# Nanobody design review: Tdi1 C-terminal domain-containing protein

The nanobody covers a mixed surface on its target, the T6SS immunity protein Tdi1 C-terminal domain-containing protein. Strands carrying acidic and basic side chains lie beside helices and loops that offer nonpolar patches and exposed backbone groups. All structures and binding effects described here come from computation rather than experiment.

Target sequence: MQEPELDFQHVLEQWSPLISGPVKPIGMSAFGDIYFLRPDGTVHVLDVLEGAVRHVAESETAFGAYMNSQEWLDANLMPEVVWQLHRRGLVRSPGQVFGFAPHPAFVGKIAPETAMVLDAVVWHSICSQLVGPNANSQA

Starting nanobody: QVQLVESGGGLVQAGDSLRLSCAASGRTFSVAAMGWFRQAPGKERERVASIKLSGGKTDYADSVKGRFTISRDNAKRTLYLQMNTLKPEDTAVYYCAARVRFQWTYWGQGTQVTVSS

A model of the two together, with the target as the first chain:
Amino acid sequence: MQEPELDFQHVLEQWSPLISGPVKPIGMSAFGDIYFLRPDGTVHVLDVLEGAVRHVAESETAFGAYMNSQEWLDANLMPEVVWQLHRRGLVRSPGQVFGFAPHPAFVGKIAPETAMVLDAVVWHSICSQLVGPNANSQA
Amino acid sequence: QVQLVESGGGLVQAGDSLRLSCAASGRTFSVAAMGWFRQAPGKERERVASIKLSGGKTDYADSVKGRFTISRDNAKRTLYLQMNTLKPEDTAVYYCAARVRFQWTYWGQGTQVTVSS
Repeated sequence: MQEPELDFQHVLEQWSPLISGPVKPIGMSAFGDIYFLRPDGTVHVLDVLEGAVRHVAESETAFGAYMNSQEWLDANLMPEVVWQLHRRGLVRSPGQVFGFAPHPAFVGKIAPETAMVLDAVVWHSICSQLVGPNANSQA
Repeated sequence: QVQLVESGGGLVQAGDSLRLSCAASGRTFSVAAMGWFRQAPGKERERVASIKLSGGKTDYADSVKGRFTISRDNAKRTLYLQMNTLKPEDTAVYYCAARVRFQWTYWGQGTQVTVSS
């Protein structure tokens, strides 16, 4: 059986020290955002495109309610973008995500025409270097 | 889920300073960046300044660099725009906005800034 904890541990280490302490991954978006639980029961997301951790919900129950809200889904999971990419024939295999070249931080928007399929570990490596806590090699 | 209310606009003379405030409420923890936009009559809305909530990195439009300063008071959940050396060209409605997923999803109603010579 696959080892989801091992994959997430490797991915999350690429963002060090953005996430500290024990966390339990509970899902990954089509774009590689990682939703996780903290020990206090709160839900957070590693927003891979922004390179930041955001609080999402006070509990898993509250998170479940947001997942039933179309407004929240549209703002956070970008299902219209996913639909557009599927219609273009972009299909993810297990362990893959949709990424963008150039990265949205350099364009200032999500540009679906620039999307590609790539390995989640690779996409997280790229994003952590571009927008993560150690981005900008300011010497 | 995020409400933004601007204040601090008004009529001033060229060369004056003005500070805009934006009070944020609701689920502000979920926001990745905040910013100020402006729209002059007959023109398209443009970004003036932005600040990432993680790390505090700022970015400015060329037309305001060196004159405007964006800042945030995390304790008060308030975004500021300090506008120095105002010019008639800065006349516009100024909007506070919040970004989720590289989209500016939440907007205030705007505050008018008018700079007369």

Numbering runs sequentially along each chain, not by an antibody scheme. In the starting CDR1, R27 rests against target Y66, F29 lies against target H55, and the S30 backbone hydrogen-bonds to target R54. Binder A32, K52 of CDR2 and R99 of CDR3 converge on target E50. Further along CDR3, R101 reaches target D33 and D47, while F102 lies between the target segments around L49 and P104.

Each variant is made from, and compared with, the parent sequence, meaning the best design up to that point.

## S30K

Lysine replaces binder S30, whose backbone hydrogen-bonds to target R54. Computed binding goes down. The variant has no reliable placement on the target, so its contacts are unknown, but a long, positive side chain may fit poorly beside a strand that already carries an arginine. S30 stays.

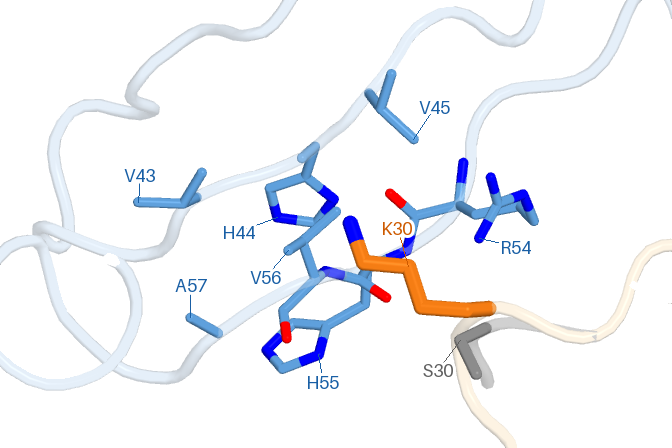
S30K laid onto the parent's pose, with the old side chain in gray, the new one in orange and target residues, including R54, H55 and V56, in blue. Throughout, dashed lines are the polar contacts of just the one model drawn; the text counts only contacts that most of the models share.

## F29R and K52N

Binder F29, which lies against target H55, becomes arginine, and binder K52, which hydrogen-bonds to the target E50 backbone, becomes asparagine. The pair is strongly disfavored by the calculation and is dropped. No dependable binding geometry emerges. Asparagine may be too short to reach E50, or arginine may suit the H55 surface poorly, but the effects cannot be separated.

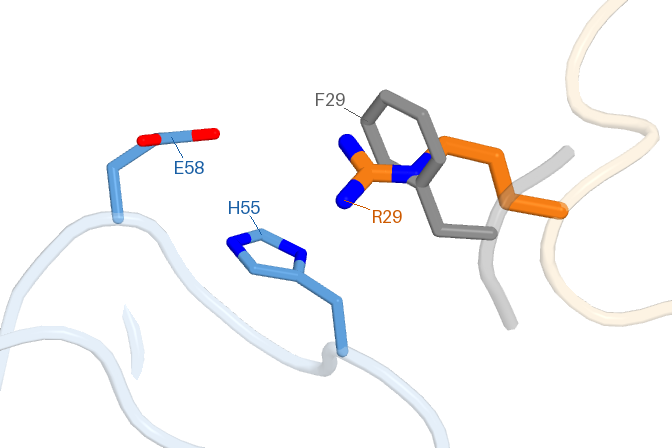
F29R beside target H55 and E58.

## R101N

Binder R101 forms salt bridges with target D33 and D47, hydrogen-bonds to the N76 backbone and rests against N76 and M78. With asparagine in its place, predicted affinity increases, and R101N enters the parent sequence.

N101 gives up the salt bridges but keeps the N76 backbone bond and the M78 contact. CDR1 also settles differently: binder T28 takes over from R27 against target Y66, and binder S30 gains hydrogen bonds to target R54 and the H55 backbone. Binder F29 leaves target H55, and binder F102 leaves target I110. A compact polar residue may let CDR1 seat better, and the salt bridges may not have repaid the cost of stripping water from their charges.

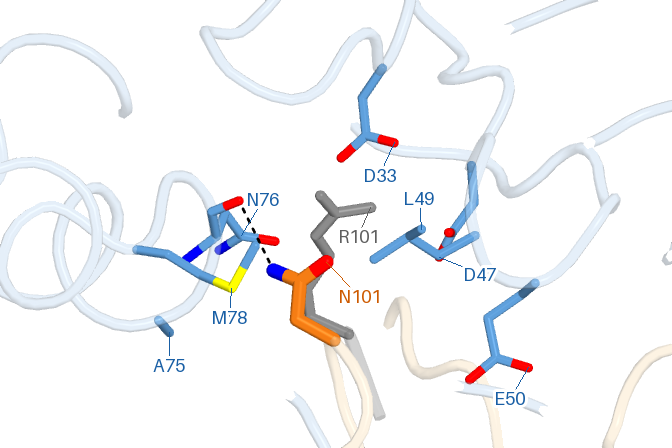
R101N among target D33, D47, N76 and M78.

## V100H

Histidine replaces binder V100, which only grazes target R54, A75 and N76. This mutation is predicted to impair binding severely, so valine stays. H100 rests against A75, and the nanobody shifts. Binder Q103 gains contact with target K109, but binder T28 leaves target Y66 and binder S30 loses its hydrogen bonds to target R54. The larger ring probably displaces CDR1, suggesting that a residue with little contact can still have little room.

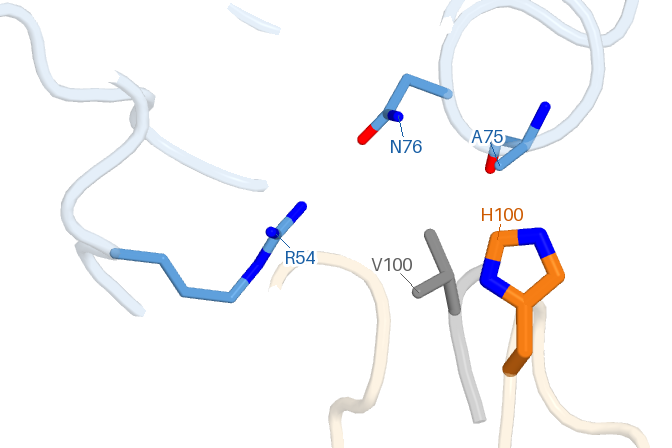
V100H next to target R54, A75 and N76.

## F102K

Binder F102, nestled among target L49, E50, P104, A105 and K109, becomes lysine. Computed binding goes down sharply, and the parent sequence stands. The bound arrangement is too uncertain to assign contacts. Despite the nearby acidic E50, a flexible, charged chain is probably a poor substitute for a ring on this largely nonpolar patch.

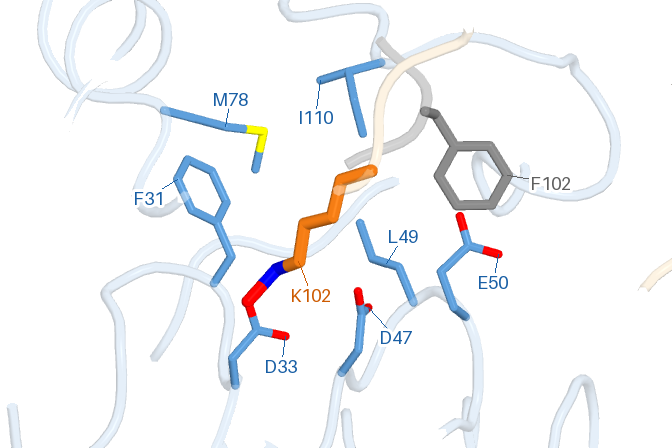
F102K with target D33, D47, L49, E50 and I110.

## F102T

Threonine takes the place of the same binder ring, between the target's L49 and P104 segments. Predicted affinity decreases greatly, and the mutation is set aside. The calculation yields no trustworthy complex. Threonine is uncharged, so avoiding a charge is not enough, and the site probably needs a broad side chain to span it.

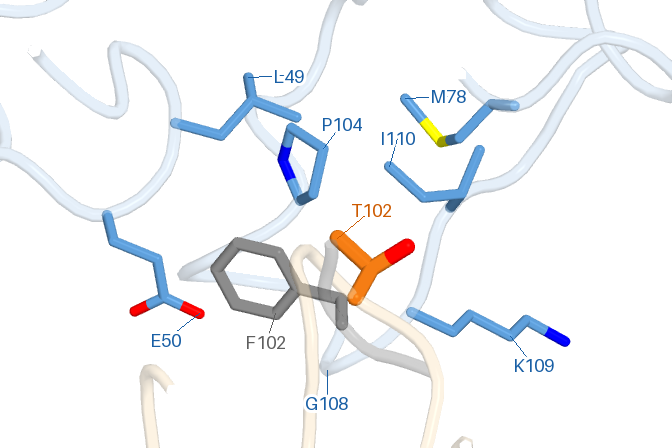
F102T laid onto the parent's pose, near target L49, E50, P104 and K109.

## R99Y

Binder R99, a salt-bridge partner of target E50, changes to tyrosine. The calculation strongly disfavors this variant and cannot place it reliably. Tyrosine can donate a hydrogen bond, but it has neither the charge nor the shape of arginine's guanidinium group, which likely matters opposite a carboxylate. R99 is retained.

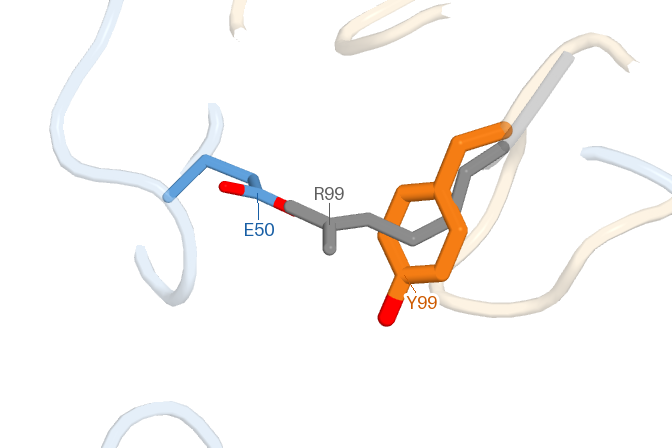
R99Y laid onto the parent's pose, with target E50.

## V100Q and N101L

Glutamine replaces binder V100, in light contact with target R54, A75 and N76, while leucine replaces binder N101, which bonds to the target N76 backbone and touches M78. Together they are predicted to impair binding greatly, and neither is kept. The new contacts are unresolved. Leucine's side chain cannot hydrogen-bond and glutamine needs more room than valine, so either could be responsible.

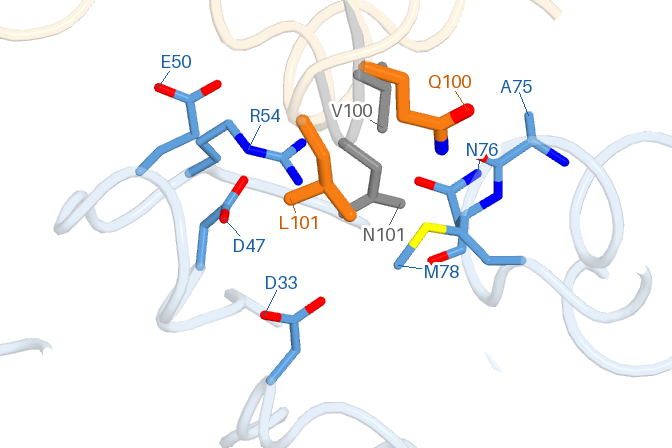
V100Q and N101L laid onto the parent's pose, near target R54, A75, N76 and M78.

## R99K

Lysine replaces binder R99, keeping a positive charge where arginine pairs with target E50. Computed binding goes down steeply, leaving no well-defined complex, and arginine stays. Taken with R99Y, this suggests that charge alone is insufficient. Arginine's longer reach and flat array of hydrogen-bond donors may be what suits E50.

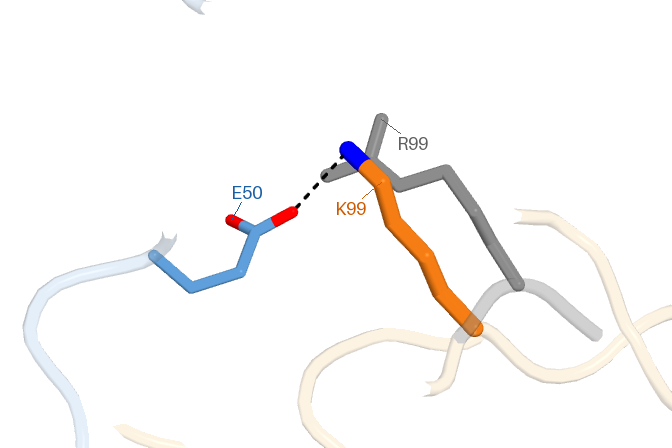
R99K with target E50.

## S30T

Binder S30 now hydrogen-bonds to target R54 through both backbone and side chain, and also to the target H55 backbone. Changing it to threonine adds a methyl group. Predicted affinity decreases, so serine remains. T30 keeps only its backbone bond to R54. The methyl may prevent the hydroxyl from facing its partners, which fits the limited room suggested by S30K.

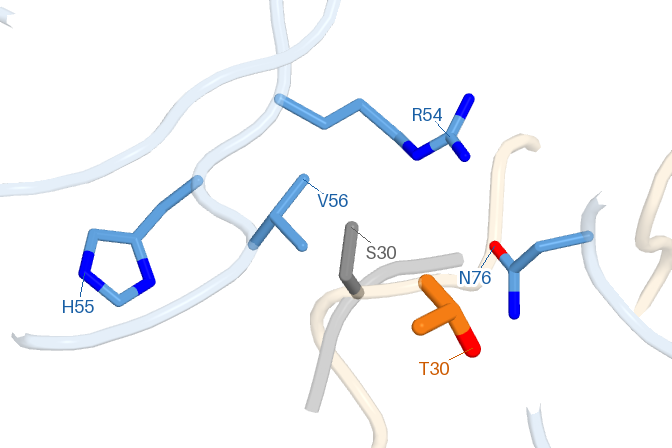
S30T beside target R54, H55, V56 and N76.

## N101R and F102G

Binder N101, next to target N76 and M78, returns to arginine, and binder F102, against the target's L49 and P104 segments, becomes glycine. The combination is heavily disfavored by the calculation and is discarded. Its position on the target is uncertain. It both reverses an earlier predicted gain and removes the ring, and this variant alone cannot apportion the loss.

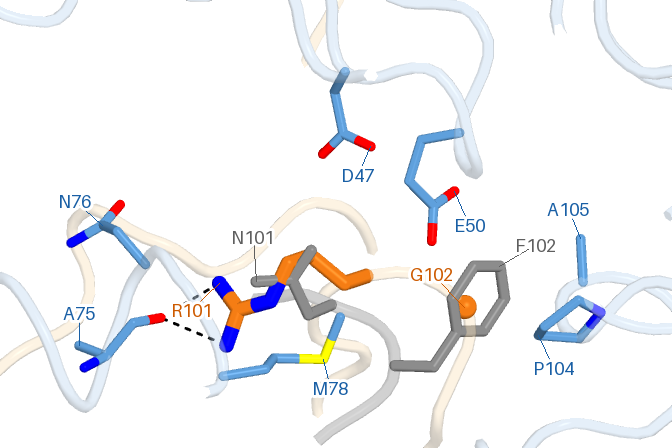
N101R and F102G with target D47, E50, N76, M78 and P104.

## R27H and A32N

Histidine replaces binder R27, which has no persistent target contact in the parent sequence, and asparagine replaces binder A32, which sits against target E50. Computed binding goes down by a wide margin, and both mutations are dropped. No credible bound structure results. Crowding around E50 by the larger asparagine is plausible, although a contribution from R27H cannot be excluded.

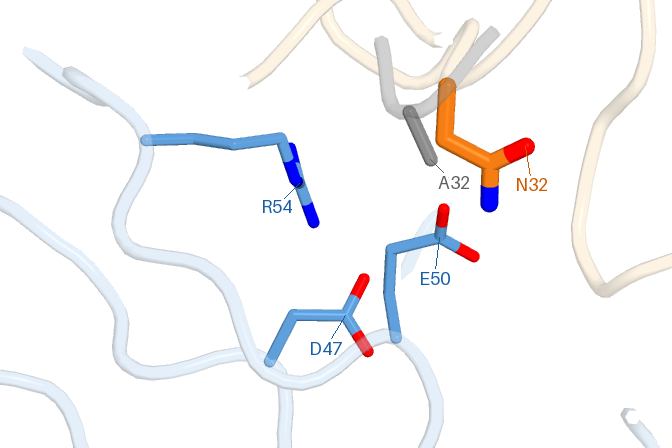
A32N near target D47, E50 and R54.

## F102G

Here glycine alone replaces binder F102, removing the side chain that meets target L49, E50, P104, A105 and K109. Predicted affinity decreases sharply, with no settled placement, and the parent sequence is unchanged. This mutation therefore suffices for a large loss without N101R. An unfilled patch and a more flexible CDR3 are likely reasons.

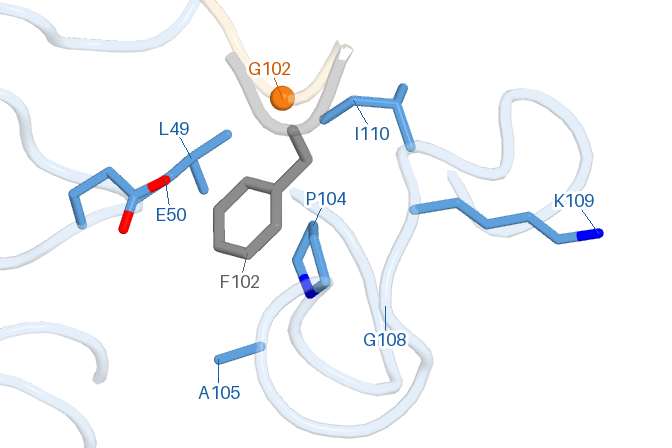
F102G laid onto the parent's pose, among target L49, E50, P104, A105 and K109.

## F29D and N101R

Binder F29, now without a steady target partner, becomes aspartate, and binder N101, beside target N76 and M78, becomes arginine. The pair is predicted to impair binding and is not carried forward.

The D29 backbone hydrogen-bonds to target R54, and R101 regains its salt bridges with target D33 and D47. Other starting features return too: binder R27 replaces T28 against target Y66, binder F102 touches target I110, and binder S30 loses its side-chain bonds to target R54 and H55. This reversal supports a link between position 101 and the seating of CDR1, though the effect of F29D is not isolated.

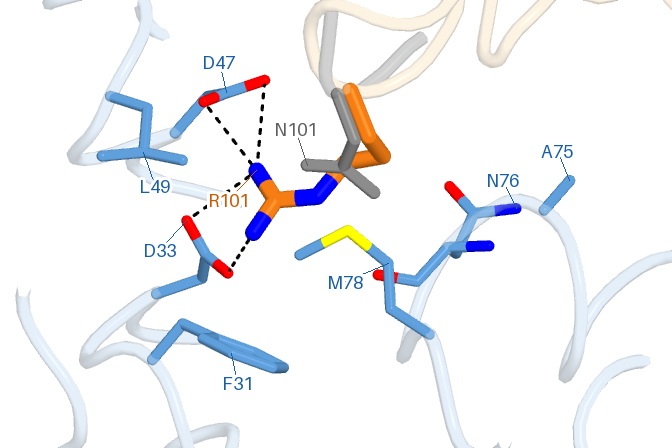
N101R among target D33, D47, N76 and M78.

## F29N and N101Y

Asparagine replaces the disengaged binder F29, and tyrosine replaces binder N101 at target N76 and M78. Computed binding goes down markedly, so neither is adopted. Y101 keeps the N76 backbone bond and M78 contact and adds a hydrogen bond to target D33, while the N29 backbone bonds to target R54. However, the nanobody shifts, separating binder T28 from target Y66 and breaking the bonds from binder S30 to R54. Bulk at position 101 may unseat CDR1, but F29N could also contribute.

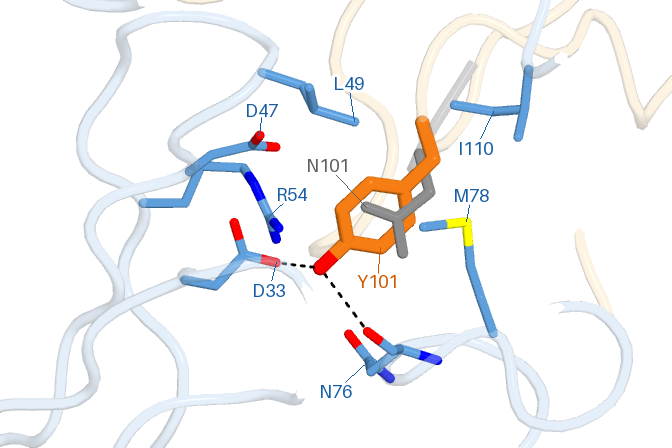
N101Y with target D33, D47, R54, N76 and M78.

## V100P and N101F

Binder V100, which brushes target R54, A75 and N76, becomes proline, and binder N101, bonded to the target N76 backbone, becomes phenylalanine. The calculation strongly disfavors the variant, and the parent sequence stands. No contacts can be assigned with confidence. Proline restricts the backbone, while phenylalanine adds bulk and removes a polar group, and either might distort CDR3.

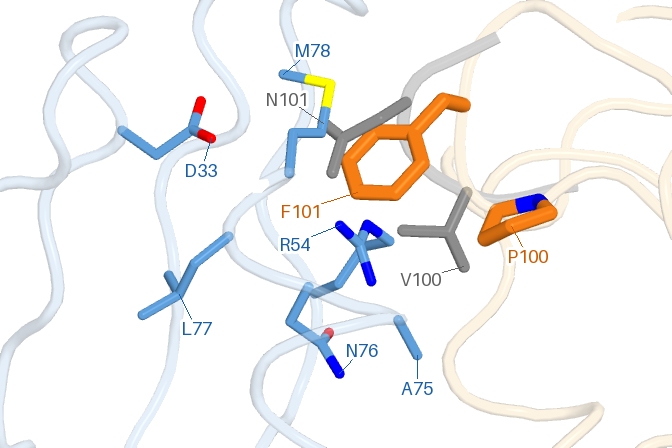
V100P and N101F near target R54, A75, N76 and M78.

## K52R and F102W

Arginine replaces binder K52, which in the parent sequence forms a salt bridge with target E50 and hydrogen-bonds to its backbone. Tryptophan replaces binder F102 among target L49, E50, P104, A105 and K109. Predicted affinity increases, and both mutations are kept.

R52 retains the bond to the E50 backbone but not the salt bridge. W102 preserves the ring contacts and adds a hydrogen bond to the L49 backbone. Elsewhere, the binder R27 backbone bonds to target Y66, binder T28 reaches target W72, and binder Q103 meets target I110. Tryptophan's broad ring and NH donor plausibly suit a nonpolar patch edged by backbone carbonyls, but neither mutation is tested alone, so the credit belongs to the pair.

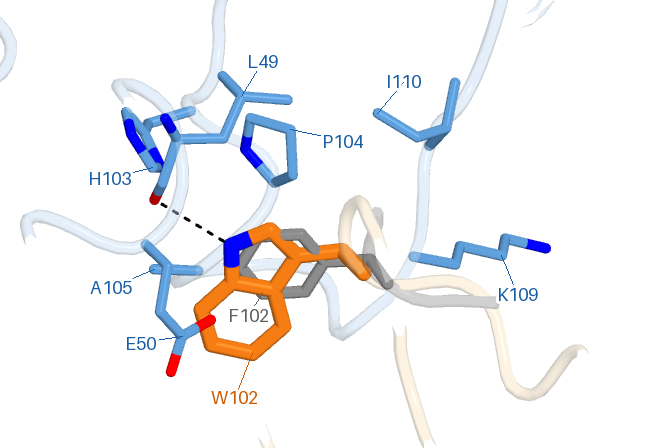
F102W among target L49, E50, P104, A105 and K109.

## The design with K52R, R101N and F102W

The best design overall carries K52R, R101N and F102W. Its computed binding is far better than that of the starting nanobody, although the modelled interface is only moderately certain.

Final sequence: QVQLVESGGGLVQAGDSLRLSCAASGRTFSVAAMGWFRQAPGKERERVASIRLSGGKTDYADSVKGRFTISRDNAKRTLYLQMNTLKPEDTAVYYCAARVNWQWTYWGQGTQVTVSS

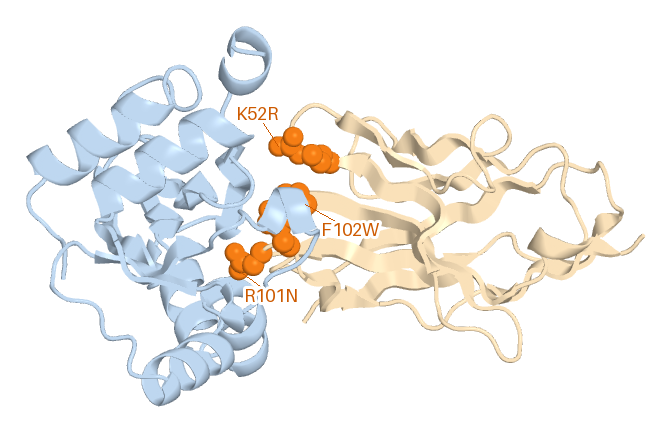
The whole final complex, with the target in pale blue, the binder in pale orange and the side chains changed by K52R, R101N and F102W as orange spheres.

## What this target wants from a binder

The predictions favor a large aromatic residue at binder position 102, between target L49 and P104, with tryptophan alongside binder R52 the best combination tried. They favor arginine at binder 99 opposite target E50, and a compact, polar asparagine at binder 101, which in the final model bonds to the target A75 and N76 backbone and touches M78. In CDR1, serine at 30 suits the target strand at R54 and H55, while T28 covers target Y66 and W72. Valine at binder 100 and alanine at 32 are worth keeping, though the evidence for alanine comes only from a paired mutation.

The calculations argue against small or charged replacements at 102, lysine or tyrosine at 99, and extra bulk at 30, 100 and probably 101. Reaching target D33 or D47 brings no predicted advantage in variants where CDR1 loses hydrogen bonds, so a new CDR3 contact is best judged by how the whole interface settles around it.